The target is a MaoC-like domain-containing protein from Hyphomicrobiales, possibly a single domain of it: MATEAEKILSPKETGPILRHHLVEWCAAENDYYNIHYDDRAALEMGLASTPVQGTYKFALFGEMVRAWLKGRGRLLRISASYRKPDFEGASLRLGGEITGREDRVLTISLFLENGSGERTTTGQAVVRLNDDG

The starting design is a minibinder of 94 residues: MTKEEIKEQIARLLAKKKLPAPDLKELRKLLKQLPEYGDALSASALAIIRALDAIDGDDDAVDEDGNPLIKEVIIEKGKDEDGDPSLTITAKEN

Co-folded model of the target and the binder:
Amino acid sequence: MATEAEKILSPKETGPILRHHLVEWCAAENDYYNIHYDDRAALEMGLASTPVQGTYKFALFGEMVRAWLKGRGRLLRISASYRKPDFEGASLRLGGEITGREDRVLTISLFLENGSGERTTTGQAVVRLNDDG
Amino acid sequence: MTKEEIKEQIARLLAKKKLPAPDLKELRKLLKQLPEYGDALSASALAIIRALDAIDGDDDAVDEDGNPLIKEVIIEKGKDEDGDPSLTITAKEN
């Protein structure tokens, strides 16, 4: 069990990631690679269905860390490693754990889990807390 | 400047490996020009941009001498130690 000293970030769930979310992300990146929204294109590429963009999953990590910080500090580094694809319809569970601290600098381990409990994307954030925080 | 041109310039900046302070300032100016990006962008679609906001904060993030707190941002696409694709964004402080 983690201590009450903030070792565990509150987990969050995305709910099902639907076709329109992937299309909206294509628009945000100005990159309309059609495997993310065209079933036939994804199947022709050998994918089980339309995959969630890696940058979409990276953005989920970014938002979780930003929301946790809530002005108490700033992000110095954030990374993601894409272990396995996630597909349209997936509900992903985001989580994180503080794994290190040197003075005001925290290291946070990050993960996304699919419905089977697989950590399809893992990552890390390094943040610096404000002096009066 | 059109909405599409603004989006193209944002994408160009985000594709760079290094974003020194002037580039970060330009990125923020471009983002402020998209108050009417319509339904093409969702809150979740802007999360990379929000992560960069968490790094840089606001335009006035300077020390007492007026120097930027963040010298540059580095965007690295590659592979991790296990050979899996990875993405890293790092803020270098002054």

The site on the target combines a helical surface, which includes Trp25, Glu29, Thr55, Phe58 and Arg66, with an arginine-rich stretch of strand and loop from Arg74 to Arg83 and the nearby Arg128. The binder meets it mainly with its third helix and third strand, the latter pairing with the target's backbone. All structures and effects on binding described here are computed, and none has been tested by experiment. Each variant is made from, and compared with, the best design so far, called the parent.

The R50D variant is predicted to associate with the target about as readily as the parent. Arg50, in the binder's third helix, forms a salt bridge with target Glu63, whereas the shorter, negative aspartate only brushes Glu63 and Arg66. The bridge appears to contribute little, and the swap is not kept.

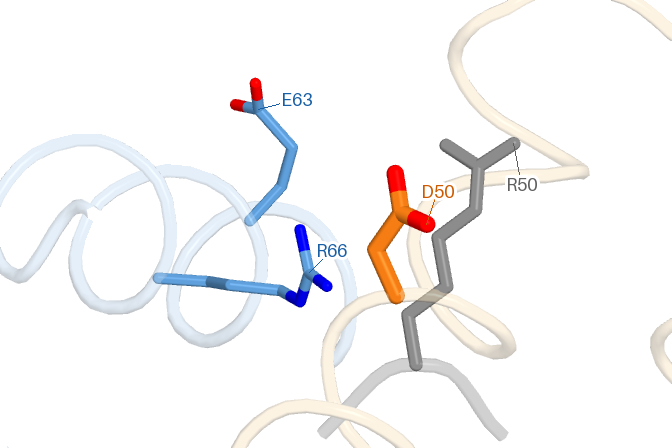
The R50D swap beside target Glu63 and Arg66, with the old side chain in gray, the new one in orange and target residues in blue. Throughout, dashed lines are the polar contacts of just the one model drawn; a bond that most other predictions lack is treated as absent in the text.

The binder with L87K should bind about as avidly as the parent. Like leucine, lysine at this strand position lies against target Phe58, presumably through its hydrocarbon stem, and keeps the backbone hydrogen bond to Ala80. The pose shifts, however: binder Arg50 leaves target Glu63 for Arg66, while binder Ala47 and Ala54 lose their packing on target Ala59 and Arg66, respectively. Leu87 stays.

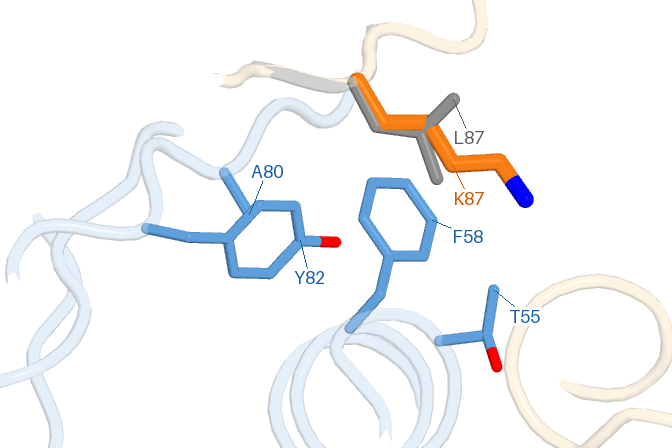
The L87K swap with target Thr55, Phe58, Ala80 and Tyr82.

With T88A, predicted affinity is essentially maintained. Binder Thr88 rests on Arg77 and Ser79 of the target strand, and alanine reaches only Ser79. Binder Thr90 gains a hydrogen bond to target Arg77, which may compensate, although binder Ala47 loses contact with target Ala59. The parent is unchanged.

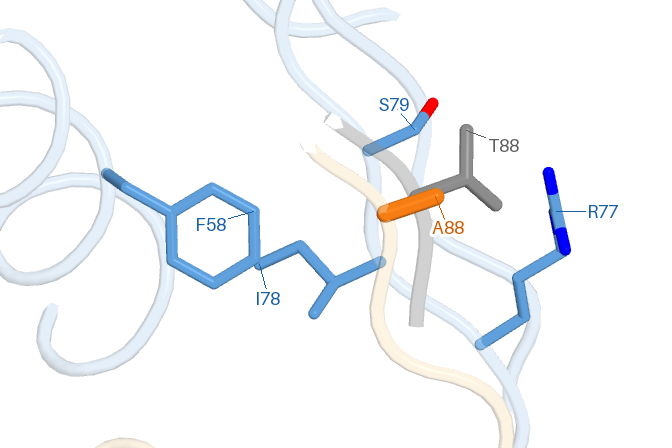
The T88A swap with target Phe58, Arg77, Ile78 and Ser79.

The E93F variant is predicted to associate far less readily than the parent. Glu93, at the end of the binder's third strand, packs against target Leu76 and forms a salt bridge with Arg128. Phenylalanine cannot supply that charge, a plausible cause of the loss, but the variant has no reliable modeled pose from which to read new contacts. It is discarded.

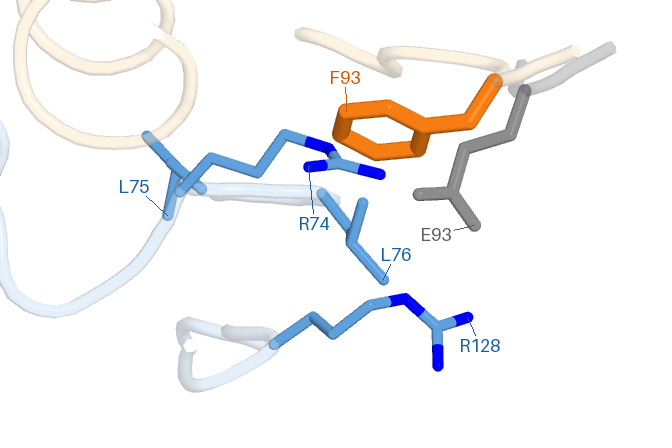
The E93F variant laid onto the parent's pose, with target Arg74, Leu75, Leu76 and Arg128.

The binder carrying A91G should hold the target about as well as the parent. Glycine gives up the packing of binder Ala91 against target Leu76 but preserves the backbone hydrogen bond to that residue. The methyl group thus seems dispensable while the strands remain paired. The swap is not adopted.

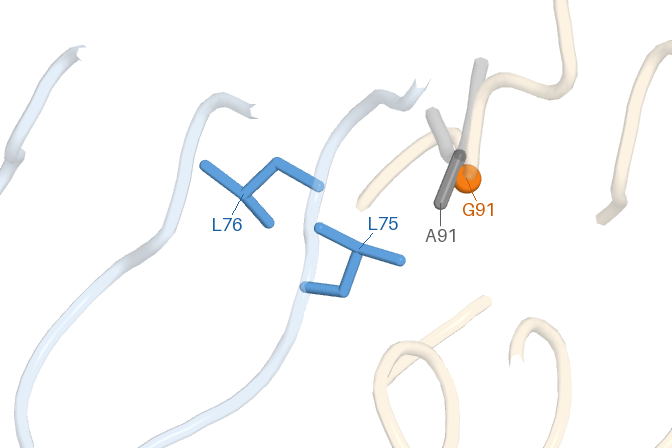
The A91G swap beside target Leu75 and Leu76.

D84M leaves computed affinity about where it was. Asp84, in the binder loop before the third strand, both touches target Arg83 and pairs with its charge; methionine keeps only the packing. Elsewhere, binder Asp80 gains packing on target Ser81, and the bridge from binder Arg50 to target Glu63 disappears. The neighboring Asp80 and Asp82 may provide enough negative charge for this arginine. Asp84 is retained.

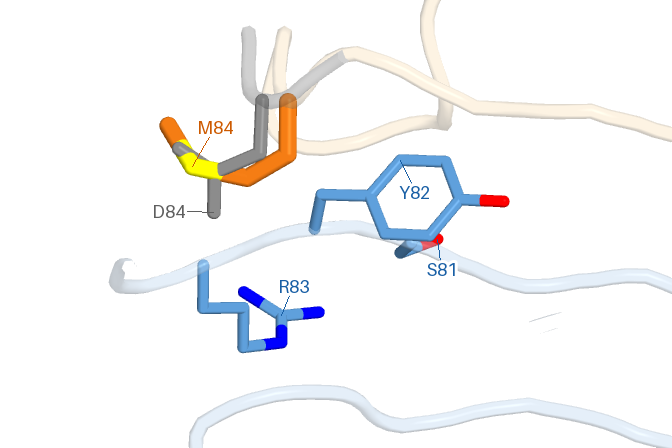
The D84M swap with target Ser81, Tyr82 and Arg83.

The E93N variant is expected to associate less readily than the parent. Asparagine is polar, but shorter than glutamate and uncharged, and it makes no persistent contact with the target, losing both the Arg128 salt bridge and the Leu76 packing. Together with the phenylalanine result, this suggests that the position needs negative charge on a side chain of sufficient reach. Glu93 remains.

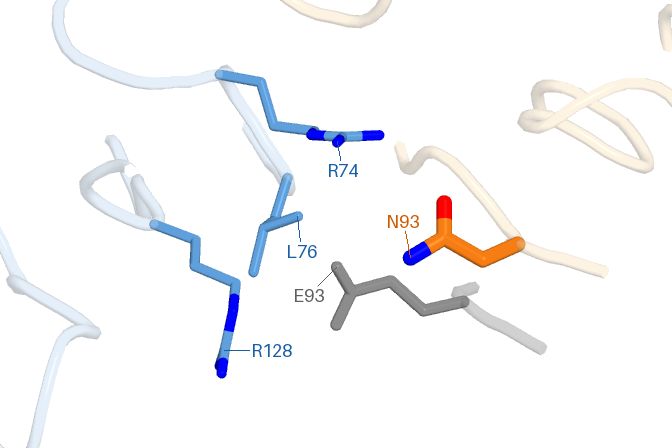
The E93N swap with target Arg74, Leu76 and Arg128.

The binder with G57P should bind more avidly than the parent. Gly57, in the loop after the binder's third helix, has no lasting contact with the target, and proline just grazes Arg74. So light a contact hardly explains the gain. Proline restricts a backbone that glycine leaves flexible, and it may steady the loop in a shape suited to binding. This variant becomes the parent.

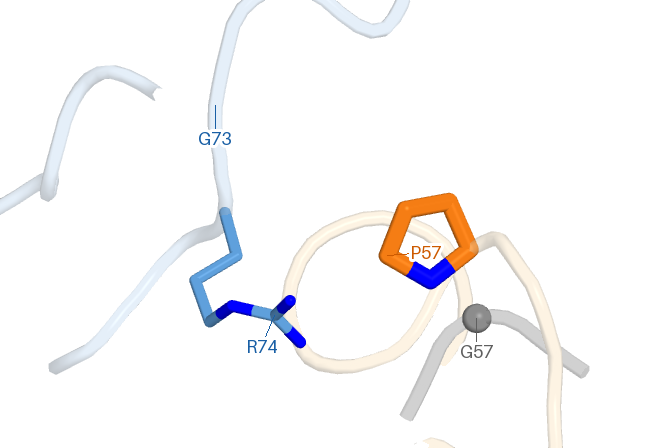
The G57P swap beside target Gly73 and Arg74.

With A43G, predicted affinity is about the same as that of the new parent. Ala43, early in the binder's third helix, packs against target Trp25 and Glu29, while glycine makes only glancing contact with these residues and with Ala28 and Thr55. Losing the methyl group seems to cost little, and the parent stands.

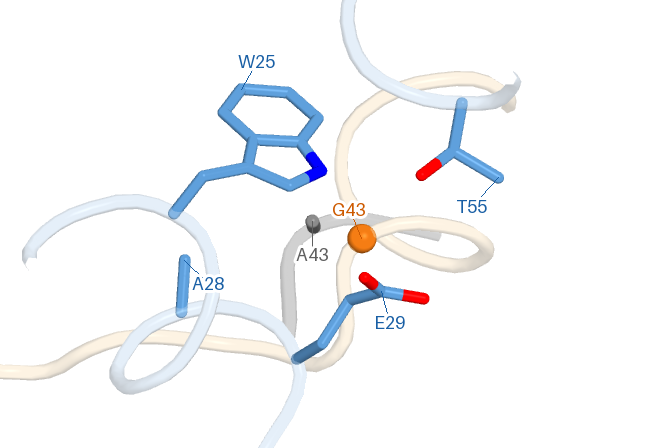
The A43G swap with target Trp25, Ala28, Glu29 and Thr55.

The I89T variant is predicted to associate less readily than the parent. Threonine retains the contact of binder Ile89 with target Phe58 and its backbone hydrogen bond to Ile78, but offers a smaller, partly polar surface that probably suits the aromatic ring less well. The binder's helix is also affected: Ala54 loses its packing on target Leu75, Ile55 loses a backbone hydrogen bond to target Arg74, and Arg50 comes near the like charge of target Arg66. The swap is rejected.

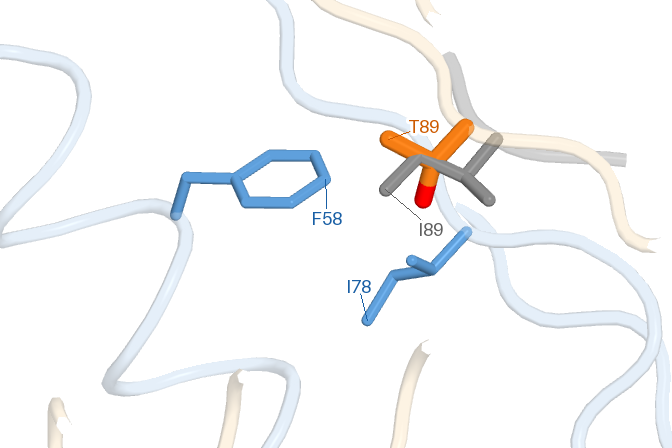
The I89T swap beside target Phe58 and Ile78.

The binder with A43S should bind about as tightly as the parent. Serine exchanges the alanine's contacts with target Trp25 and Glu29 for packing and a hydrogen bond at Thr55, and binder Arg50 settles against target Glu63. The new bond may merely offset what is lost, and serine is not carried forward.

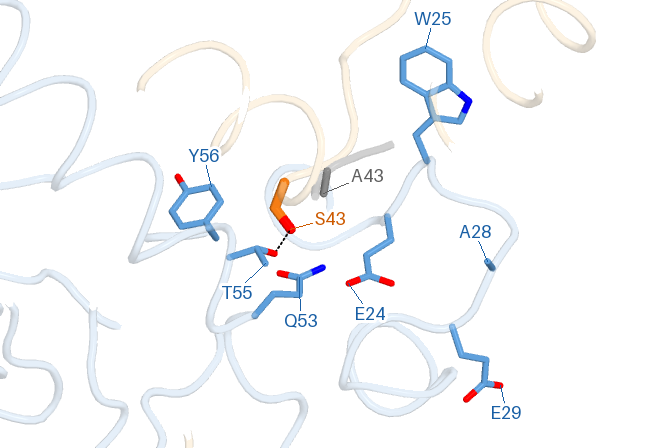
The A43S swap among target residues including Trp25, Ala28, Glu29 and Thr55.

T90K likewise maintains predicted affinity. Threonine and lysine at this position in the binder's strand both pack against target Arg77, and in the variant binder Ser44 gains a hydrogen bond to target Glu29. A positive charge beside arginine might be unfavorable, but the flexible lysine can perhaps turn its tip toward solvent. Thr90 stays.

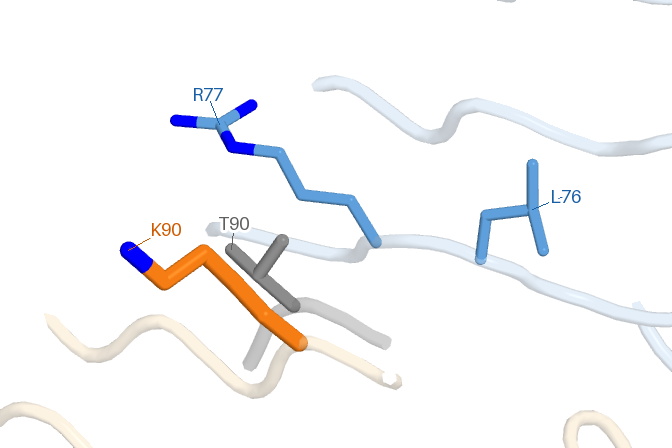
The T90K swap beside target Leu76 and Arg77.

The T88I variant is modeled to associate about as readily as the parent. Isoleucine, branched like threonine, lies on the same target residues, Arg77 and Ser79. Since alanine also performs similarly, neither the hydroxyl group nor extra bulk seems to matter much here. The swap is set aside.

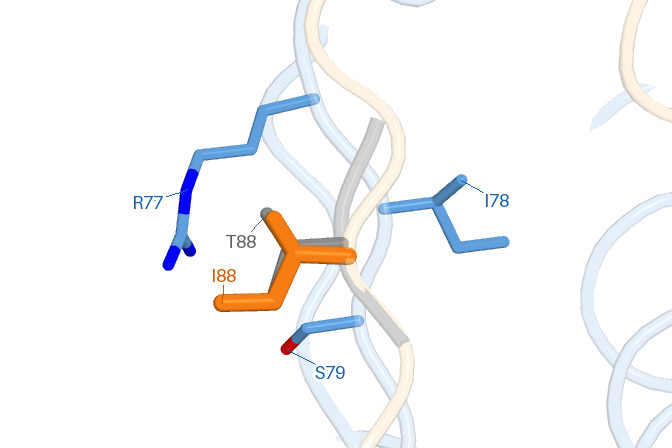
The T88I swap with target Arg77, Ile78 and Ser79.

The binder bearing P85L should match the parent in its hold on the target. Pro85, at the start of the binder's third strand, makes a backbone hydrogen bond to target Tyr82, and leucine does the same. An interaction made through the main chain plausibly accommodates either side chain. Pro85 is kept.

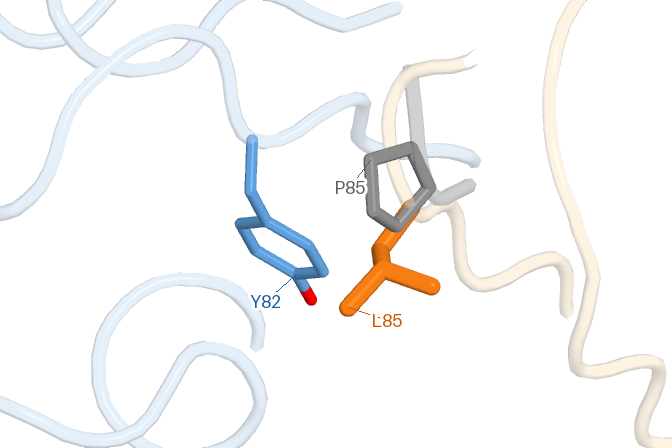
The P85L swap beside target Tyr82.

With R50I, expected affinity changes little. In the current parent, binder Arg50 only skims target Gly62 and Glu63, whereas isoleucine packs against Gly62. Positive, negative and nonpolar residues have now given similar results at this position, which argues that it contributes little. The parent is again unchanged.

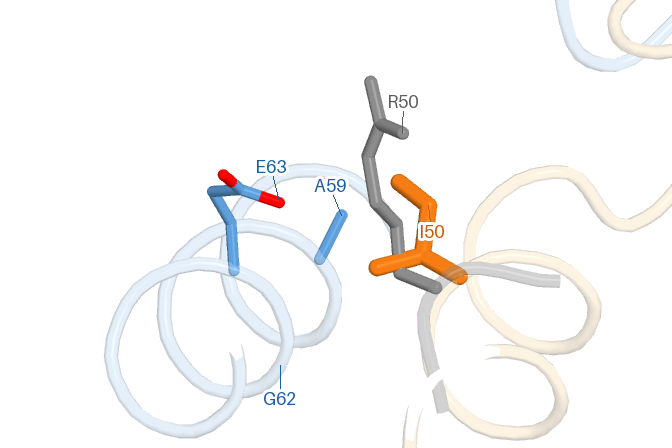
The R50I swap with target Ala59, Gly62 and Glu63.

The A54L variant is predicted to associate more readily than the parent. Late in the binder's third helix, leucine keeps the alanine's packing on target Arg66 and Leu75 and its backbone hydrogen bond to Leu75. The larger side chain probably covers more of the nonpolar surface formed by that leucine and the arginine's stem. Binder Glu93 also gains a salt bridge with target Arg74, while binder Ile55 loses its backbone hydrogen bond to that residue. This variant becomes the parent.

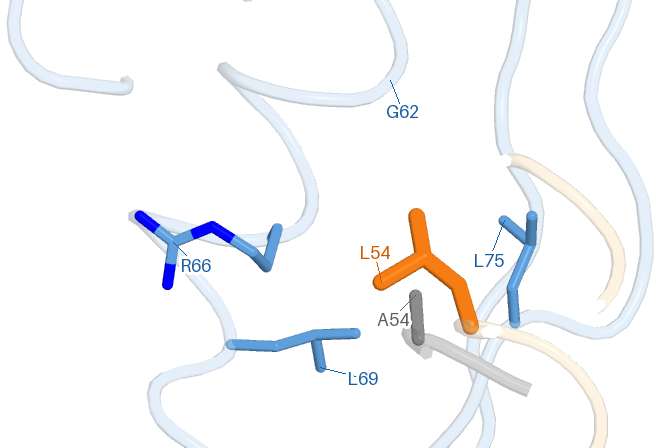
The A54L swap with target Gly62, Arg66, Leu69 and Leu75.

The binder with A43G, now made on the Leu54 background, should bind more avidly than the parent. Here Ala43 only lightly touches target Glu29 and Thr55, and glycine is similarly loose against Trp25, Ala28 and Glu29. The neighboring binder Ser44, however, gains a backbone hydrogen bond to Glu29, perhaps because removing the methyl group lets the helix settle differently. The same swap was neutral before Leu54 was present, so its benefit appears to depend on context. It is carried forward.

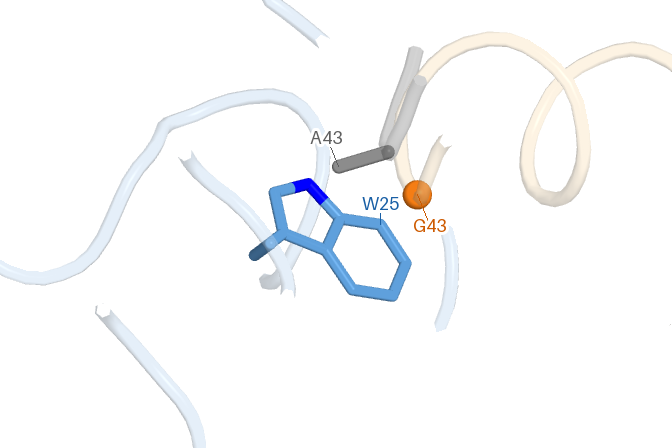
The A43G swap near target Trp25, with the earlier binder laid onto the new pose.

With I55V, predicted affinity worsens. Valine still packs on target Leu75, as binder Ile55 does, but it is one carbon smaller, and the backbone hydrogen bond from binder Ser44 to target Glu29 is lost. A looser fit at one end of the helix may alter how the other end sits, although the contacts do not establish this. Ile55 is retained.

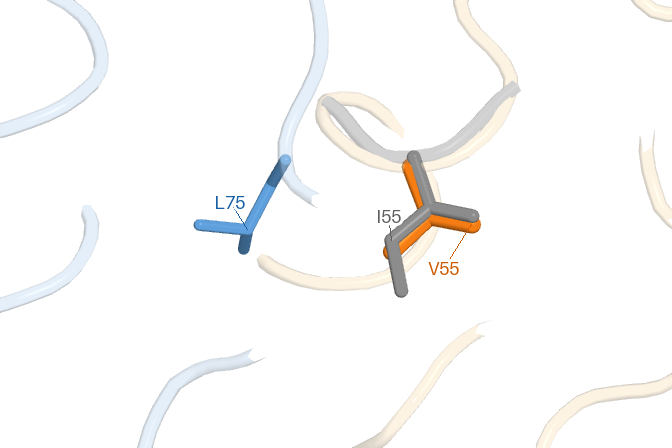
The I55V swap beside target Leu75.

The best design combines G57P, A54L and A43G, and is predicted to bind far better than the starting design, with a confidently modeled interface. Its sequence is: MTKEEIKEQIARLLAKKKLPAPDLKELRKLLKQLPEYGDALSGSALAIIRALDLIDPDDDAVDEDGNPLIKEVIIEKGKDEDGDPSLTITAKEN

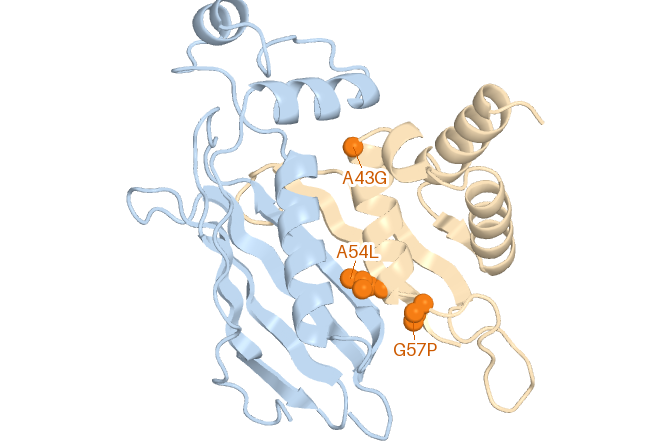
The whole final complex, with the target in pale blue, the binder in pale orange and the side chains that differ from the start as orange spheres.

Against this target, the predictions favor a binder strand whose backbone pairs with target Leu76, Ile78, Ala80 and Tyr82, anchored by a few particular side chains. Binder position 93 favors glutamate, which in the final model reaches target Arg74 and Arg128. Position 89 favors a hydrophobic residue such as isoleucine against target Phe58. In the helix, leucine at 54 and isoleucine at 55 supply substantial nonpolar side chains around target Leu75, and proline is preferred to glycine at 57, where it finally rests against target Arg74. With Leu54 in place, glycine is favored at 43, beside a Ser44 that hydrogen bonds to target Glu29 and Thr55.

Binder positions 50, 84, 85, 88, 90 and 91 tolerate the individual swaps tried, as does 87 with a shift in pose, so the mere presence of a contact, even a salt bridge, does not show that it matters. The changes that the predictions advise against are replacing the acid at 93 with a neutral residue, putting a smaller polar residue at 89, and shortening the side chain at 55.